# Side-chain swaps in a nanobody against a Paenibacillus DUF6953 family protein

Target, a DUF6953 family protein from Paenibacillus: MNAKQVAMWLYNKVLDEEVVFQYHAVREIEEKFGEKFVYINKNGNKAINEKVTKAFREINVEGKVQWDALGYKWVLMLSDDEAEDLLKKL

Starting nanobody (both chains numbered sequentially): QVQLQESGGGLVQAGGSLRLSCAVSGSTFNIRVTGWYRQAPGKQREFVASITTSGRTSYRDSVKGRFTISRDNAKNTVYLQMNSLKPEDTAVYYCNALYQSSSGRRSVTVYWGQGTQVTVSS

This is the structural model for those sequences.
């Protein structure tokens, strides 16, 4: 399992669950894929390895997933089709 | 919070042109689509045009080829260029915006402006 494969797993988790909290993702990555994909940051908190987060940003080129820095979570965004359909129903 | 303010309405002769502006302020980051609706006296409010965050546009059939929606991201402003105006286009024009909160895809709010009057005389 490499960093790109772990990043793709995370991306698909967000596509499936629509909201993924960072603390849950960190724990699940460590449990499923091993300690090399997590580290302890300056604040003493477990975080996802930088190679994984870099790969995640490369996968997320269209911006389907947005990071919520206040809530420490990834959120699946509405597609253009979904947003247009909702607006037109007004 | 998101605020919308329309401007650019007025009186114009049939065949003339107007450009409406919708200035968008506040927390604009999560706006997914902005659009124009209109309402004539005694009629229901109807869709006119929309533009998504990616720039994809959609139009009511009766305005296609005459109206163009566009966006200036630097000014946070959406425009409706209205050409070849007809008396049937007379209405109050409202801009609106669909906002998705960070709570999820089902957490949406629609904000409306107060409207700008367009009157097309024959």
């Amino acid at each position: 399992m490499n960093a790109k494969q772990v990043a793709m797993w995370l991306y698909n988790k967000v596509l499936d669950e629509e909201v993924v909290f960072q603390y849950h993702a960190v724990r699940e990555i460590e449990e499923k894929f091993g300690e090399k994909f997590v580290y302890i940051n300056k604040n003493g908190n477990k975080a996802i390895n930088e190679k994984v987060t870099k790969a995640f940003r490369e996968i997320n080129v269209e911006g389907k997933v947005q990071w919520d820095a206040l809530g420490y979570k990834w959120v699946l965004m509405l597609s253009d089709d979904e947003a247009e359909d909702l607006l037109k129903k007004l | 919070q998101v605020q919308l303010q329309e401007s650019g309405g007025g009186l114009v002769q049939a065949g003339g042109s107007l450009r409406l502006s919708c200035a968008v302020s506040g927390s604009t980051f999560n706006i997914r689509v902005t659009g124009w609706y209109r309402q004539a006296p005694g009629k229901q409010r109807e869709f006119v045009a929309s533009i998504t965050t990616s720039g994809r546009t959609s139009y009511r059939d009766s305005v296609k080829g005459r109206f163009t929606i566009s966006r200036d991201n630097a000014k946070n402003t959406v425009y409706l260029q209205m050409n070849s105006l007809k008396p049937e286009d007379t209405a109050v024009y409202y801009c609106n915006a669909l906002y998705q909160s960070s709570s999820g895809r089902r957490s949406v709010t629609v904000y409306w402006g107060q409207g700008t009057q367009v009157t097309v005389s024959s």

All structures and effects described here were computed predictions, and none was measured in a laboratory.

## Gly104Leu/Arg105Phe

In the binder's CDR3 loop, Gly104 grazed target Val19 and Val75, while Arg105 lay against target Leu76 and Met77 and formed salt bridges with Glu18 and Glu82. The candidate ranked lower than the starting design, which remained the reference, the best design so far. Leu104 reached target Phe21, but Phe105 made no stable contact. Losing the polar contacts at 105 was a plausible cause, although neither swap was tested alone.

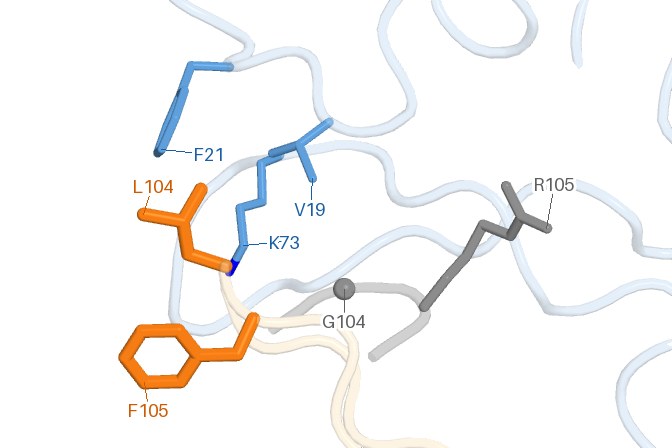
Gly104Leu/Arg105Phe near target Val19, Phe21 and Lys73, with the old binder overlaid on the new pose (old side chains gray, new ones orange, target residues blue). The close-ups each come from a single predicted structure, whose polar contacts are dashed; only those that persist from model to model count as bonds in the text.

## Ser50Glu/Arg56Lys

In CDR2, Ser50 lightly contacted target Glu84 and Leu87, and Arg56 paired with target Asp81 and Glu84. The ranking hardly moved, and the swaps were dropped. Lys56 preserved the salt bridges. Glu50 paired with target Lys88 but sat close to Glu84, so attraction and repulsion may have cancelled.

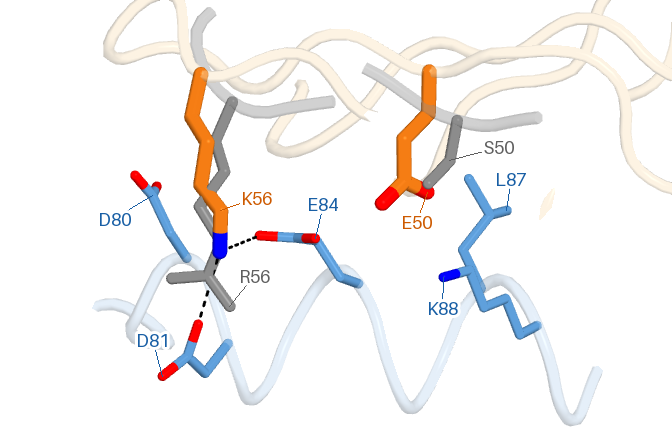
Ser50Glu/Arg56Lys beside target Asp81, Glu84, Leu87 and Lys88.

## Thr52Ser/Ser103Gly

Thr52 in CDR2 hydrogen-bonded to target Asp80 and also touched Glu84, while Ser103 in CDR3 skimmed target Val19. This candidate ranked about level with the reference and was not kept. Ser52 lost the Glu84 contact but retained the bond to Asp80, suggesting that threonine's hydroxyl mattered more than its methyl group. Gly103 remained peripheral.

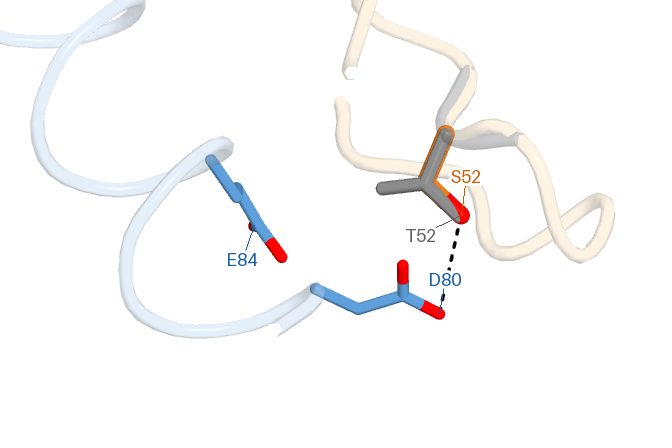
Thr52Ser with target Asp80 and Glu84.

## Arg106Trp

Arg106 in CDR3 made only glancing contact with target Glu18. Tryptophan was expected neither to help nor to hurt, and the reference stood. The new ring covered target Leu78, Glu82 and Leu86, but binder Tyr37 and Trp112 lost contact with target Leu90, possibly offsetting the gain.

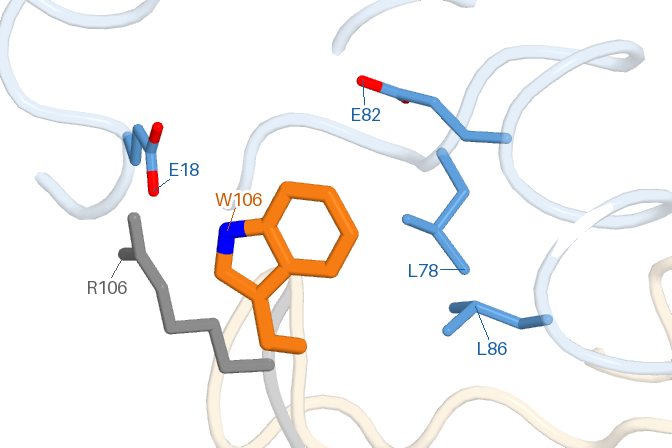
Arg106Trp among target Glu18, Leu78, Glu82 and Leu86.

## Ser102Leu

Ser102 in CDR3 rested against target Asp68 and hydrogen-bonded to it. The leucine candidate ranked higher and became the reference. Leu102 contacted target Asp68, Val75 and Met77, and its backbone hydrogen-bonded to Lys73. Covering the nonpolar valine and methionine was probably worth more than the serine's hydrogen bond.

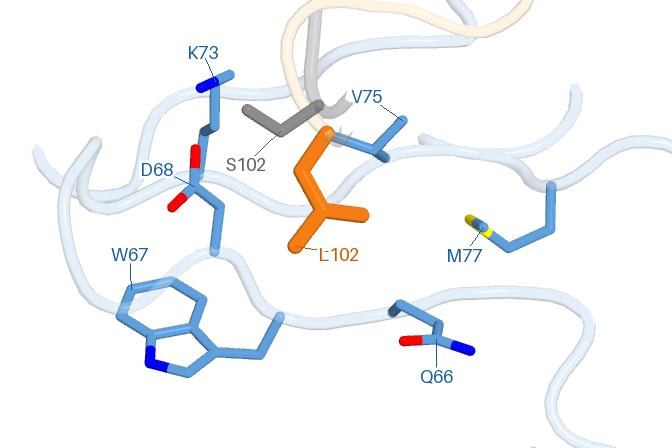
Ser102Leu with target Asp68, Lys73, Val75 and Met77.

## Thr52Tyr/Ser54Arg

CDR2 residues Thr52 and Ser54 both hydrogen-bonded to target Asp80. Together the swaps were expected to hurt, and they were discarded. Tyr52 leaned on target Asp80 and Glu84, while Arg54 only brushed Glu62 and Asp80. Neither kept its hydrogen bond, suggesting that Asp80 was better served by compact donors than by bulk or a nearby positive charge.

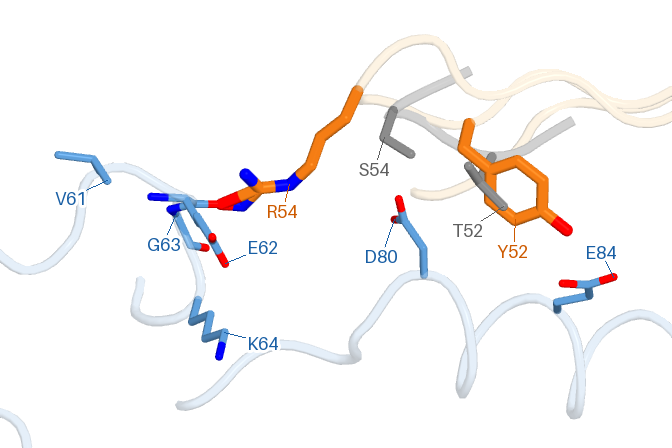
Thr52Tyr/Ser54Arg near target Glu62, Asp80 and Glu84.

## Thr53Arg/Arg106Trp

Thr53 in CDR2 had marginal contact with target Asp80, as did Arg106 in CDR3 with target Glu18. The pair ranked higher and joined Leu102 in the reference. Trp106 settled against target Leu78 and Leu86, while Arg53 still scarcely reached Asp80. Burial of the leucines or longer-range attraction between Arg53 and the acidic surface may have contributed. Arg106Trp alone had been neutral in the starting design and Thr53Arg was never isolated, so neither could be given the credit.

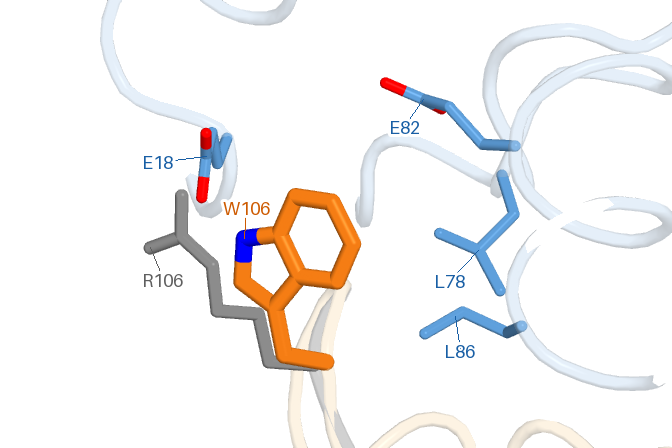
Arg106Trp beside target Glu18, Leu78, Glu82 and Leu86.

## Arg56Asn

Arg56 in CDR2 touched target Asp80 and formed salt bridges with Asp81 and Glu84. Asparagine left the ranking essentially unchanged, and the reference was retained. Asn56 gave up the salt bridges for a hydrogen bond to Asp80. The trade appeared even, perhaps because salt bridges exposed to water often contribute little.

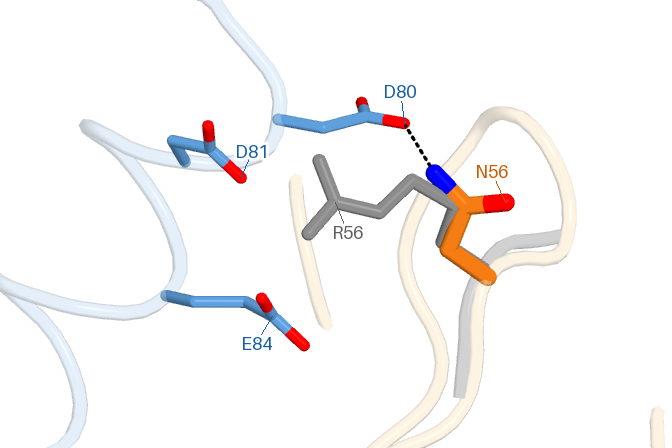
Arg56Asn with target Asp80, Asp81 and Glu84.

## Leu102Tyr

Leu102 in CDR3 now contacted target Gln66, Asp68, Val75 and Met77. The tyrosine candidate ranked about the same, so leucine stayed. Tyr102 covered the same residues and hydrogen-bonded to Gln66, but lost the backbone bond to target Lys73. This patch seemed to accept either an aliphatic or an aromatic cover.

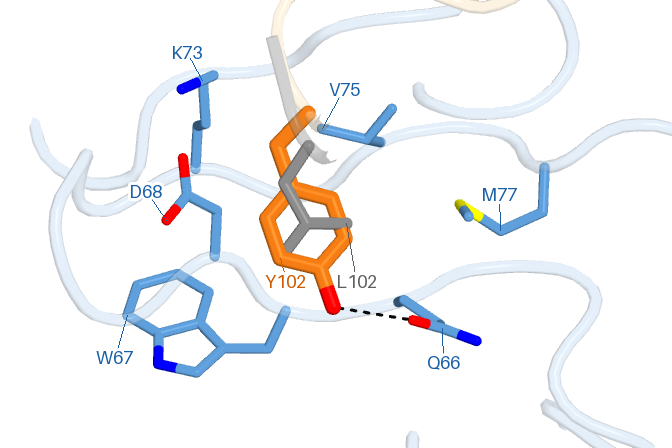
Leu102Tyr against target Gln66, Asp68, Lys73, Val75 and Met77.

## Arg56Tyr/Asn96Tyr/Leu98Tyr/Gly104Asn

Arg56 in CDR2 paired with target Asp81 and Glu84. In CDR3, Asn96 touched target Leu87, Leu98 met target Ala83 and Leu86, and Gly104 grazed target Val19 and Val75. The candidate ranked far lower and was rejected. The binder could not be placed reliably, so no contacts were available to explain the drop.

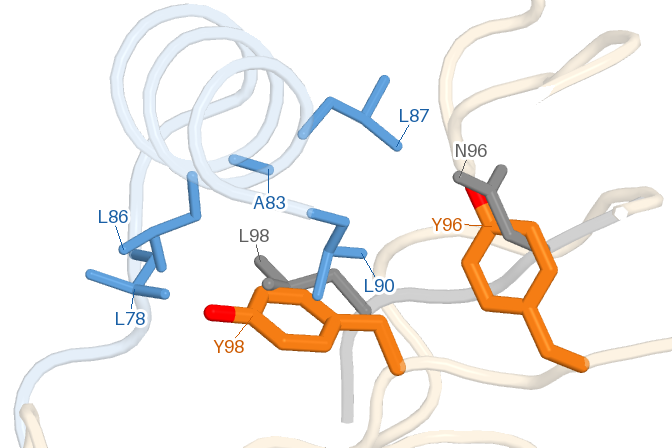
Asn96Tyr and Leu98Tyr with target Ala83, Leu86, Leu87 and Leu90.

## Leu98Tyr

Leu98 in CDR3, which sat against Ala83 and Leu86 of the target's C-terminal helix, was next swapped alone. The change was expected to hurt greatly, and leucine was kept. Tyr98 contacted target Leu86, Leu87 and Leu90, but binder Tyr37 lost its bond to the Leu87 backbone. Binder Phe47 and Asn96 also parted from target Lys88 and Leu87, respectively. The larger ring probably shifted the helix out of its seat, and it could have accounted for much of the preceding candidate's drop.

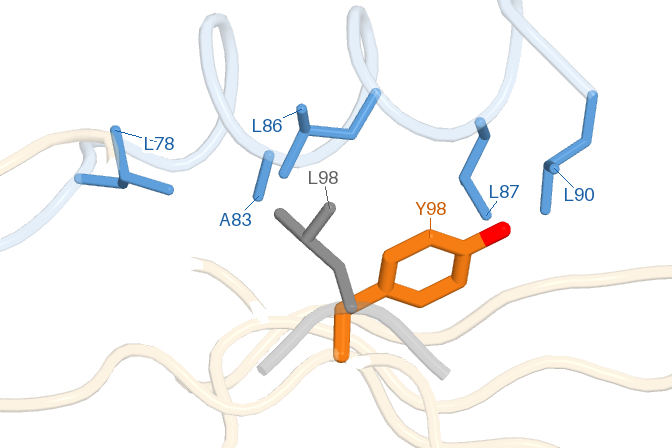
Leu98Tyr among target Leu78, Ala83, Leu86, Leu87 and Leu90.

## Arg32Trp/Thr52Arg/Asn96Val/Val110Phe

Arg32 in CDR1 lay on target Met77, and Thr52 in CDR2 hydrogen-bonded to target Asp80. In CDR3, Asn96 touched target Leu87, and Val110 touched Leu87 and Leu90. The combination ranked lower and was set aside.

Trp32 added contact with target Gln66, Phe110 added target Leu86, and Val96 stayed on Leu87. Arg52 formed a salt bridge with target Asp81 but lost the Asp80 hydrogen bond, and binder Gln100 lost its bond to the backbone of target Leu76. These losses may have outweighed the extra packing, though no single swap could be blamed.

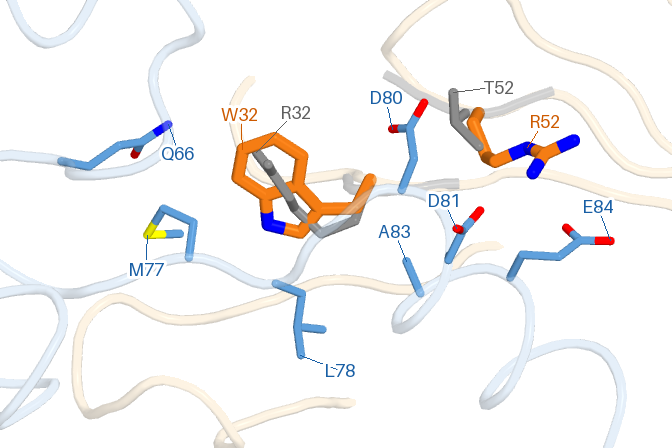
Arg32Trp and Thr52Arg near target Gln66, Met77, Asp80, Asp81 and Glu84.

## Ser54Asn/Arg56Asn/Ser101Asp/Arg105His

In CDR2, Ser54 hydrogen-bonded to target Asp80, and Arg56 paired with target Asp81 and Glu84. In CDR3, Ser101 had no lasting contact, while Arg105 touched target Glu18 and Leu76 and formed a salt bridge with Glu82. This candidate ranked far higher, and all its swaps entered the reference.

Asn54 and Asn56 both hydrogen-bonded to target Asp80, and Asp101 remained without a steady partner. His105 lay against target Glu18, Leu76 and Leu78 and hydrogen-bonded to Glu82 and the Leu76 backbone. The compact donors around Asp80 and the close fit of the histidine were plausible sources of the gain. Arg56Asn alone had been neutral, and the other swaps were not separated.

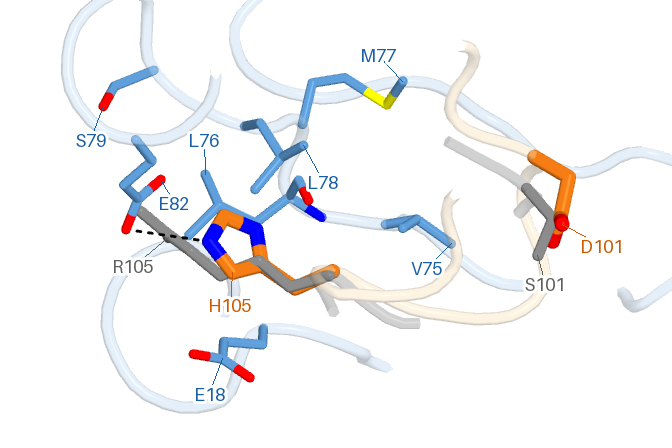
Ser101Asp and Arg105His with target Glu18, Leu76, Leu78 and Glu82.

## Ser58Arg/Asn96Val

Ser58 in CDR2 touched target Glu84 and hydrogen-bonded to Lys88, while Asn96 in CDR3 contacted target Leu87. No clear change in rank followed, and neither swap was adopted. Val96 kept the Leu87 contact, and Arg58 replaced the Lys88 bond with salt bridges to target Asp81, Glu84 and Asp85. As at position 56, charge pairing along this helix appeared to offer little net benefit.

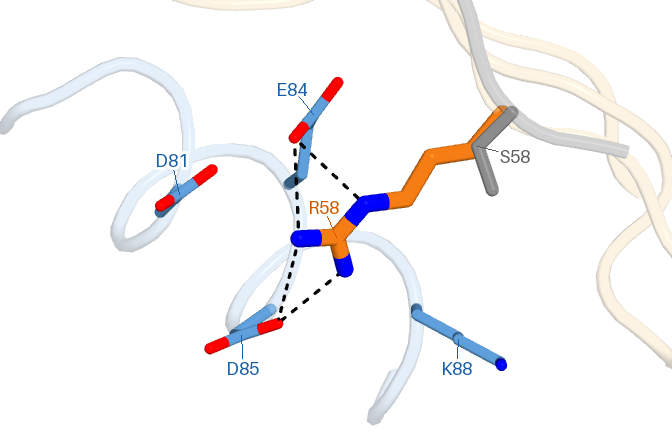
Ser58Arg beside target Asp81, Glu84, Asp85 and Lys88.

## Gln100Phe

Gln100 in CDR3 hydrogen-bonded to the backbone of target Leu76 and Leu78 and nestled against Met77 and Leu78. With phenylalanine the candidate ranked far lower, so glutamine stayed. The modelled complex was too uncertain for new contacts to be read. A phenyl ring cannot replace an amide's hydrogen bonds, which suggested that Gln100 anchored the loop to this target strand.

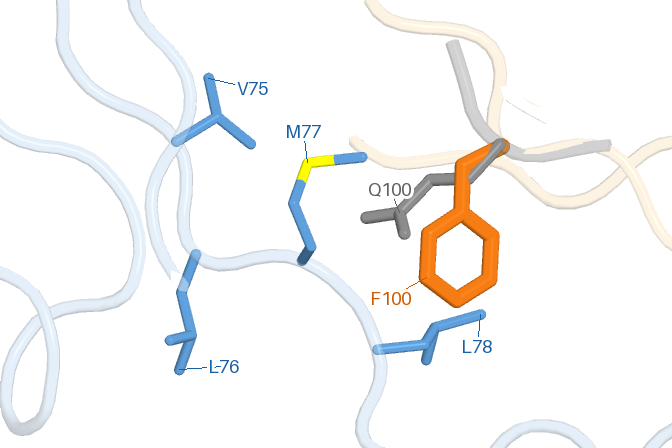
Gln100Phe overlaid on the earlier design's pose, with target Val75, Leu76, Met77 and Leu78.

## Ser103His

Ser103 in CDR3 made slight contact with target Lys73. Histidine was expected to make little difference and was not carried forward. His103 only skimmed target Val19 and Lys73. Like the earlier glycine, it probably lay too near the edge of the interface to matter.

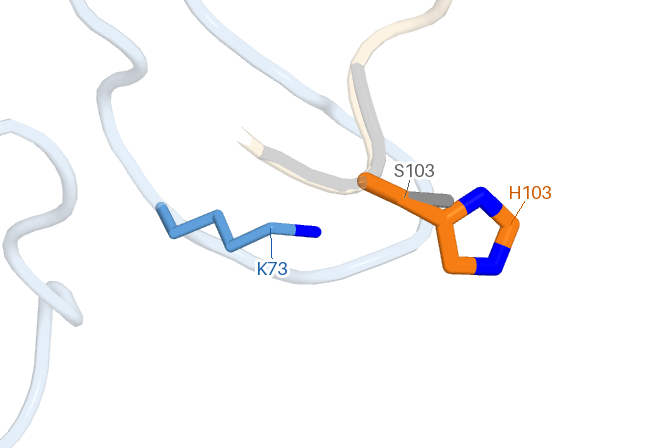
Ser103His near target Lys73.

## Thr53Arg/Ser54Asn/Arg56Asn/Ser101Asp/Ser102Leu/Arg105His/Arg106Trp

The last reference, carrying these swaps, was the best design overall. It ranked far higher than the starting nanobody, and its interface was predicted with confidence.

Final sequence: QVQLQESGGGLVQAGGSLRLSCAVSGSTFNIRVTGWYRQAPGKQREFVASITRNGNTSYRDSVKGRFTISRDNAKNTVYLQMNSLKPEDTAVYYCNALYQDLSGHWSVTVYWGQGTQVTVSS

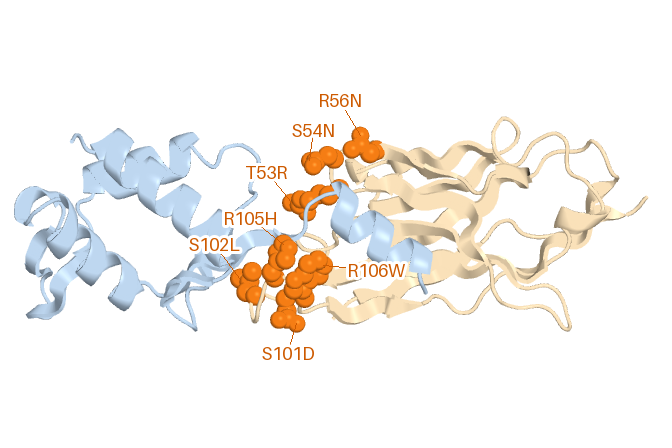
The whole final complex, with the target pale blue, the binder pale orange and side chains that differ from the start as orange spheres.

Along the target strand from Val75 to Leu78, the predictions favored a binder with glutamine at 100 to bond to the backbone, and leucine or tyrosine at 102 to cover Val75 and Met77. Binder His105 and Trp106 both contacted target Leu78 and Glu82, although their gains came only in combination with other swaps.

At target Asp80, the predictions favored compact hydrogen-bond donors, represented in the final binder by Thr52, Asn54 and Asn56. The nonpolar face of that helix, from Ala83 to Leu90, rested on binder Val33, Asn96, Leu98 and Val110, together with framework Tyr37, Phe47 and Trp112.

The clearest swaps to avoid were tyrosine at binder position 98 and phenylalanine at 100. Bulky residues at 52 and phenylalanine at 105 were also suspect, though seen only in combinations. Extra salt bridges to the acidic helix brought no evident gain. Overall, predicted binding was best served by nonpolar side chains sized to their site and by hydrogen bonds to Asp80 and the strand's backbone.